The binder covers a patch of pyridoxamine 5'-phosphate oxidase from Sphingomonas where several strands, a helical segment and neighbouring loops meet. All structures and binding effects described here are computed, not measured.

Target sequence: MLQPAIEILNAHRTMAVSTLRPDGWPQTTIVGYANDGWNVYFLILRNSQKFANIRHDDRISFAVASEAVELNTHKAVYVGAHAVEMTGEEERERGWRLLVDRHPNLVGFERPDPNVTALMRARCEHVSVLDYSIALGHTEALTVQADGTVTAIKPSEGEKWRPTPA

Starting binder, a 79-residue minibinder: GRAQYIPALAEAMASLNSDSPMGKRANKYKKQILKEGFEDGEELSDAQREVLESFDSLPEEDQERVSSLAAFIMGMDQQ

The binder's first helix runs along the target's Leu45, Asn47 and the loop from Phe109 to Val116. Its fourth helix faces the target's Gly32, Leu43, Leu99, His103, Asn105, Leu106 and Thr117. Each design makes one replacement in the baseline, the best binder so far, which changes only when a design improves on it.

## Design 1: F72I

If F72I is applied to the binder, binding is predicted to drop sharply. Phe72, on the fourth helix, sits in a pocket formed by the target's Gly32, Leu43, Leu99, His103 and Leu106. With isoleucine, no reliable complex emerges, perhaps because a short, branched side chain cannot fill the ring's space.

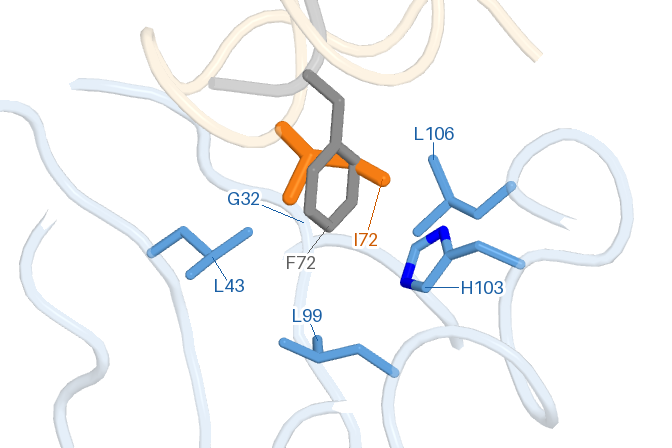
F72I beside the target's Gly32, Leu43, Leu99, His103 and Leu106, with the old side chain gray, the new one orange and target residues blue. Only one of the repeated predictions is pictured each time, with dashes for its possible hydrogen bonds; the text follows the consensus of the predictions, so the two can differ.

## Design 2: S68D

It seems from the prediction that the S68D variant binds more strongly than the baseline. Serine and aspartate at this fourth-helix position both hydrogen-bond to the target's Asn105, and the binder's Leu69 now also meets the target's Leu106. The carboxylate may be a better partner for the asparagine amide. S68D enters the baseline.

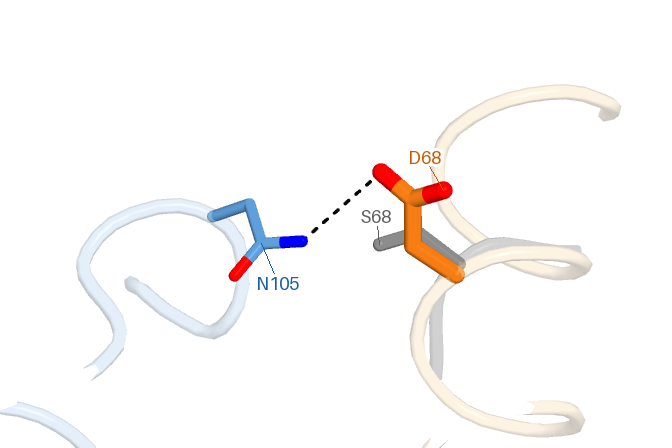
S68D beside the target's Asn105.

## Design 3: M76I

In the M76I variant, the binder's modelled hold on the target is essentially unchanged. Either side chain, in the loop after the fourth helix, only grazes the target's Ile30, so little probably depends on its shape. The binder's Gln4 stops resting on the target's Leu45 without evident cost. Met76 stays.

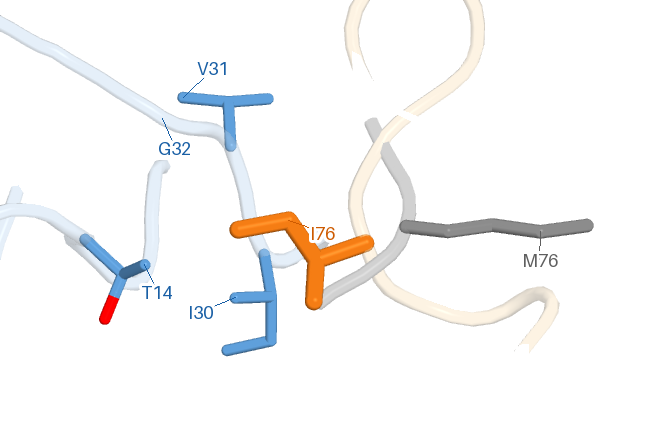
M76I near the target's Thr14, Ile30, Val31 and Gly32.

## Design 4: F72Y

In terms of predicted binding, F72Y makes the binder far inferior to the baseline. The snug fit of Phe72 gives way to a complex too uncertain to interpret. Tyrosine adds only a hydroxyl, which suggests that the largely nonpolar pocket lacks room or a partner for it.

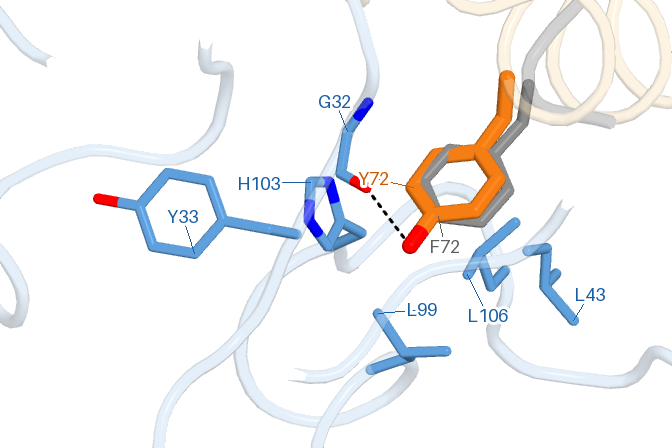
F72Y among the target's Gly32, Tyr33, Leu43, Leu99, His103 and Leu106.

## Design 5: I73E

For the I73E variant, computed affinity falls steeply. Ile73, on the fourth helix, lies against the target's Leu45 and Thr117. Glutamate keeps these neighbours, reaches Pro112 and forms a backbone hydrogen bond with Leu45, but burying its charge there is probably costly. Other contacts shift too, and the binder's Leu69 leaves the target's Leu106.

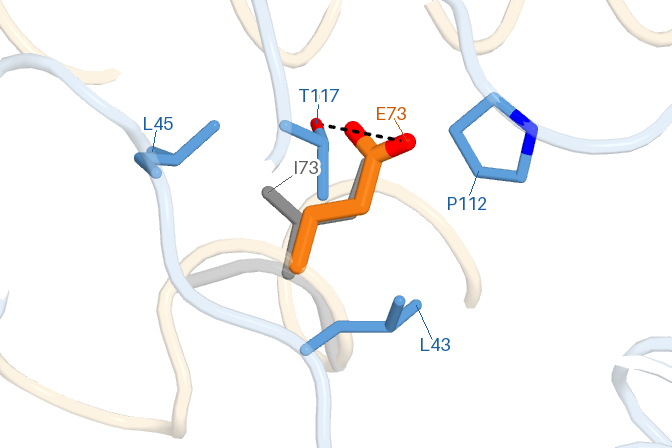
I73E beside the target's Leu43, Leu45, Pro112 and Thr117.

## Design 6: E11N

Relative to the baseline, E11N is predicted to strongly disfavor complex formation. Glu11, on the first helix, touches the target's Pro112, Asp113 and Val116 and hydrogen-bonds to the Asp113 backbone, close to that residue's like charge. Asparagine removes the repulsion and keeps the bond but no longer packs against Asp113. It may be too short, though the contacts hardly explain so large a loss.

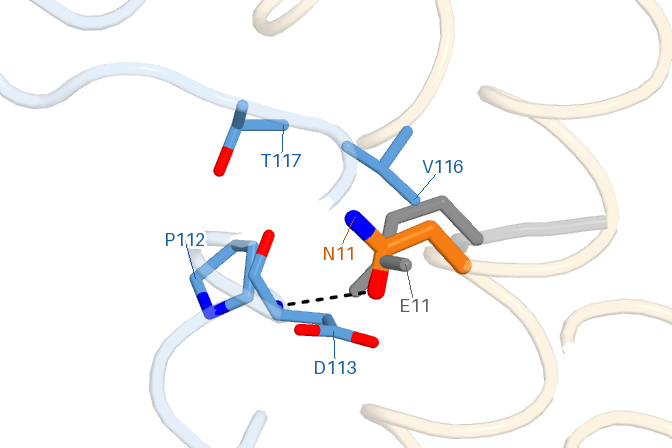
E11N beside the target's Pro112, Asp113, Val116 and Thr117.

## Design 7: F72W

If F72W is introduced, binding is expected to go down substantially. Tryptophan gains a hydrogen bond to the target's His103 but loses phenylalanine's contact with Leu99. The binder's Asp68 and Leu69 also part from the target's Asn105 and Leu106, suggesting that the larger ring unseats the helix.

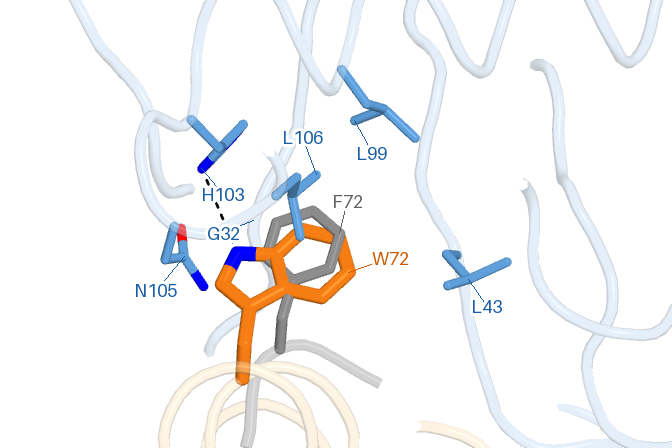
F72W among the target's Gly32, Leu43, Leu99, His103, Asn105 and Leu106.

## Design 8: E11Q

The E11Q variant appears in the model to bind more strongly than the baseline. Glutamine preserves all of glutamate's packing and its hydrogen bond to the backbone of the target's Asp113, without the repulsion. The binder's Ser15 also gains a hydrogen bond to the target's Glu110 backbone. Given the asparagine result, neutrality seems to help only if length is preserved. E11Q is carried forward.

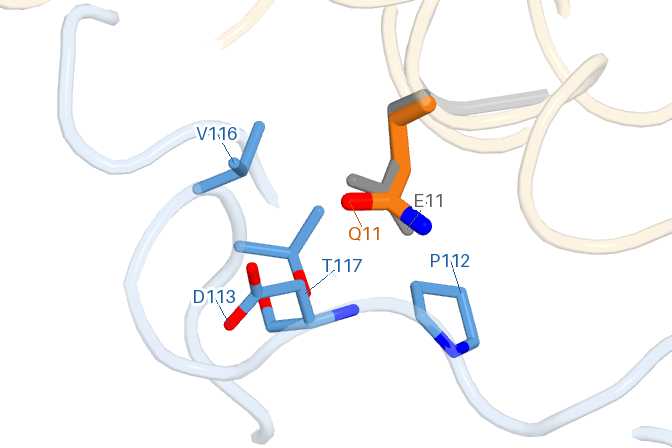
E11Q beside the target's Pro112, Asp113, Val116 and Thr117.

## Design 9: L69Y

In the L69Y variant, the predicted hold on the target is much weaker. Like leucine, tyrosine contacts the target's Leu106 and Phe109, and it adds a hydrogen bond to the Glu110 backbone. However, the binder's Ser18 loses its backbone bond to Glu110, Asp68 its bond to Asn105, and Ile73 its contact with Leu45. The ring probably crowds the interface.

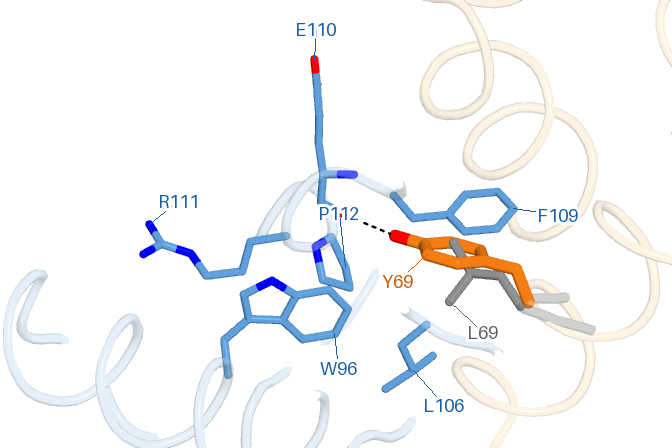
L69Y near the target's Trp96, Leu106, Phe109, Glu110 and Pro112.

## Design 10: P7I

For binding the target, P7I makes the binder superior to the baseline in the prediction. Pro7 has no lasting target contact, whereas isoleucine rests on the target's Val116. The binder's Lys30 gains packing against the target's Asp113, while its Ala8 leaves Leu45. Both the added nonpolar contact and the removal of proline from the first helix could help. P7I joins the baseline.

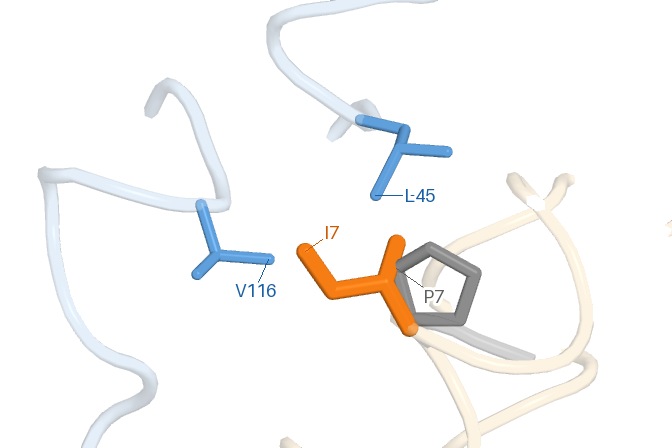
P7I near the target's Leu45 and Val116.

## Design 11: I73F

For the I73F variant, predicted affinity falls. Phenylalanine adds the target's Leu43 and Pro112 to isoleucine's partners, Leu45 and Thr117. Yet the binder's Asp68 and Leu69 disengage from the target's Asn105 and Leu106, so the extra bulk may displace the fourth helix.

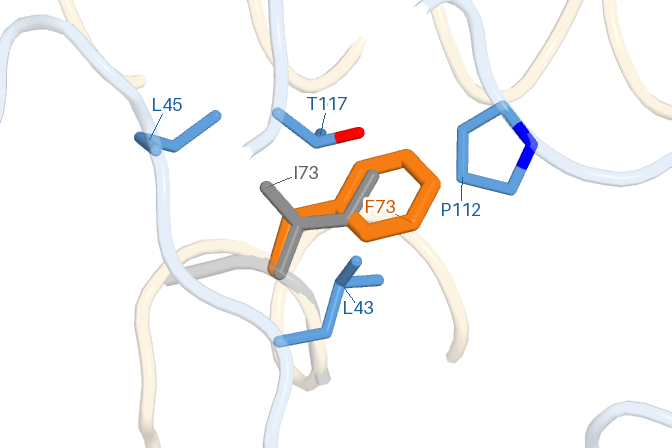
I73F beside the target's Leu43, Leu45, Pro112 and Thr117.

## Design 12: F72N

Compared with the baseline, F72N heavily disfavors the modelled complex. Where phenylalanine fills the pocket, asparagine merely brushes the target's Leu43, His103 and Leu106. A small polar amide probably leaves this nonpolar space underfilled.

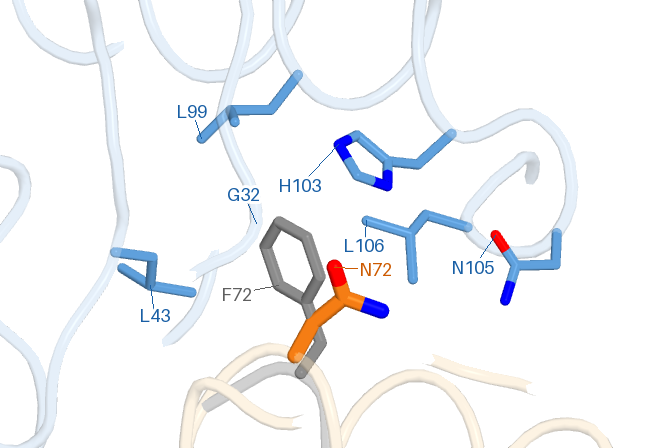
F72N among the target's Gly32, Leu43, Leu99, His103 and Leu106.

## Design 13: I7V

If I7V is applied, predicted binding stays flat. Valine only skims the target's Leu45 and Val116, so isoleucine's firmer contact with Val116 seems dispensable. The earlier gain may owe more to replacing proline. Ile7 is retained.

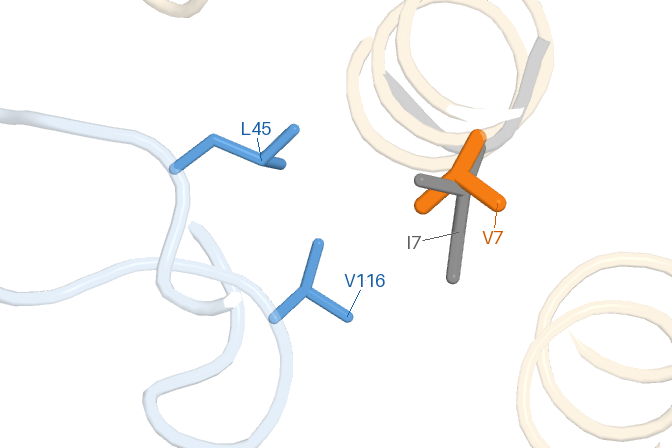
I7V near the target's Leu45 and Val116.

## Design 14: Q78T

The Q78T variant seems, by computation, to bind about as strongly as the baseline. Gln78, in the binder's tail, lightly touches the target's His103 and Asn105, while threonine makes no persistent contact. Those glancing contacts probably contribute little, and Gln78 stays.

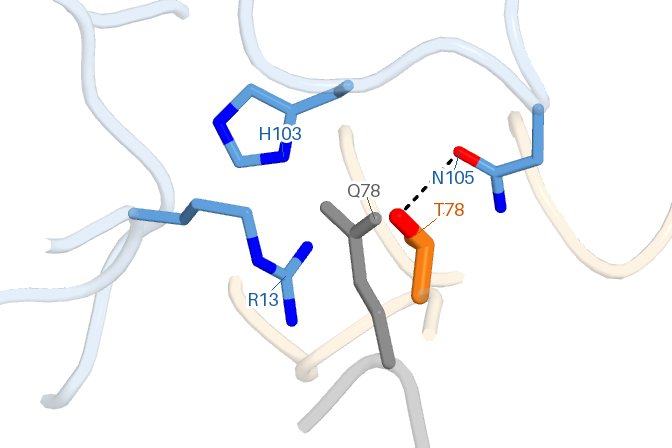
Q78T near the target's Arg13, His103 and Asn105.

## Design 15: Q78E

In the Q78E variant, the computed hold on the target is about the same. Glutamate trades glutamine's light contacts for a salt bridge with the target's Lys50. On a presumably mobile tail, such a pair may barely repay the loss of water and freedom. The baseline is unchanged.

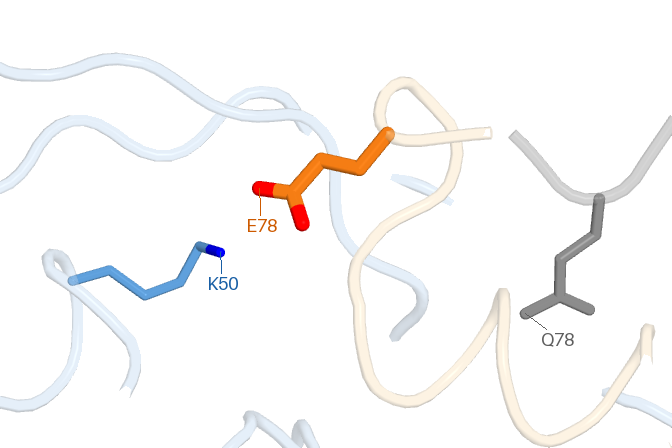
Q78E near the target's Lys50, with the old binder laid onto the new pose.

## Design 16: F38S

In terms of expected binding, F38S leaves the binder on par with the baseline. Serine, like phenylalanine in this binder loop, lies against the target's Asn47, a polar residue that apparently needs no aromatic partner. The binder's Ile7 loses contact with the target's Val116 without apparent penalty. Phe38 is kept.

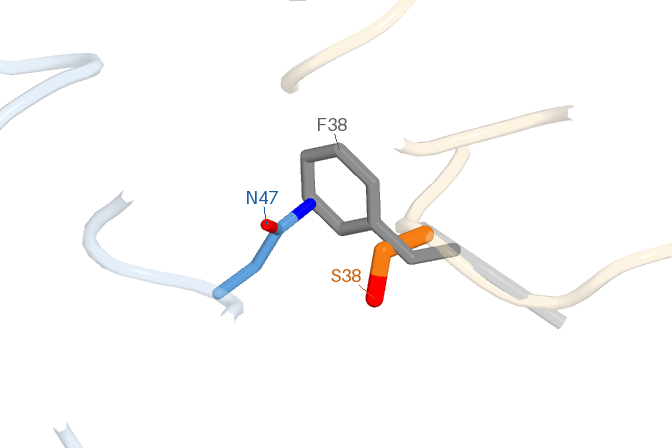
F38S beside the target's Asn47.

## Design 17: F38T

For the F38T variant, modelled affinity stays level. Threonine does not maintain phenylalanine's contact with the target's Asn47, which suggests that this contact adds little. Phe38 again remains.

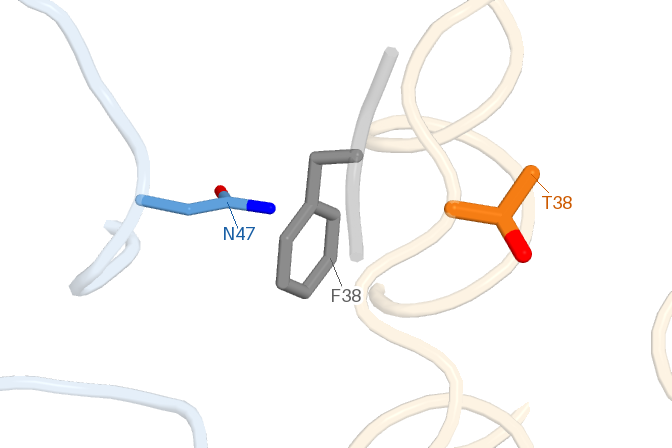
F38T near the target's Asn47.

## Design 18: F72L

Relative to the baseline, F72L is predicted to disfavor complex formation. Leucine holds the target's Gly32 and His103 but loses Leu43, Leu99 and Leu106. The binder's Leu69 newly reaches the target's Trp96 and Pro112, and its Ile73 reaches Leu43, which may partly compensate for the missing ring.

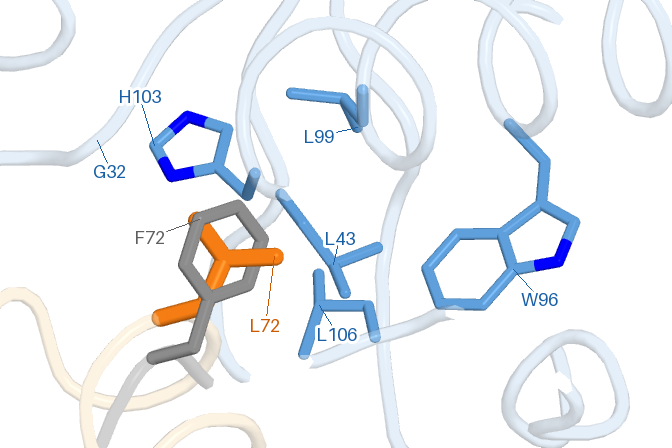
F72L among the target's Gly32, Leu43, Trp96, Leu99, His103 and Leu106.

## The final design and the target's preferences

The best design carries P7I, E11Q and S68D. It is predicted to bind far better than the starting binder, with a confidently modelled interface.

Final binder: GRAQYIIALAQAMASLNSDSPMGKRANKYKKQILKEGFEDGEELSDAQREVLESFDSLPEEDQERVSDLAAFIMGMDQQ

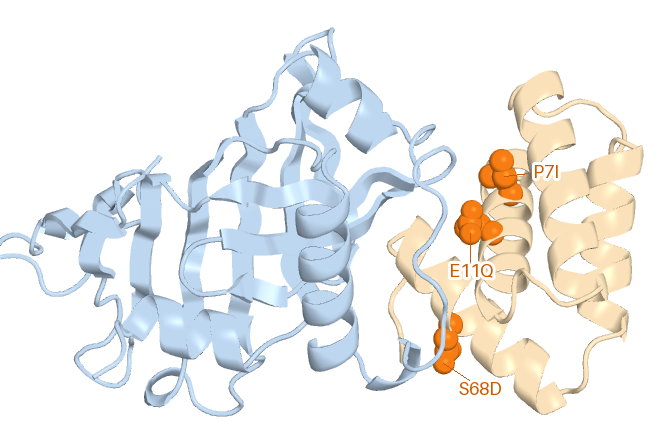
The whole final complex, with the target pale blue, the binder pale orange and the side chains that differ from the start shown as orange spheres.

The predictions favor a fourth helix anchored by Phe72 in the target's pocket of Gly32, Leu43, Leu99, His103 and Leu106. Every smaller, larger or more polar residue tried there fares worse. Beside it, they favor the medium-sized aliphatic Leu69 and Ile73, and Asp68 as a hydrogen-bond partner for the target's Asn105.

On the first helix, they favor the long, neutral Gln11 beside the target's Asp113, and isoleucine or valine at position 7 in place of proline. The final model also retains hydrogen bonds from the binder's Ser15 and Ser18 to the target's Glu110 and a salt bridge from its Lys30 to Asp113, although these positions are untested. Binder positions 38, 76 and 78 tolerate the replacements tried, with no gain.

The predictions argue against aromatic bulk at positions 69 and 73, a negative charge at 73 and a shortened side chain at 11. On this surface, they favor preserving the nonpolar fit over adding a hydrogen bond that disturbs it.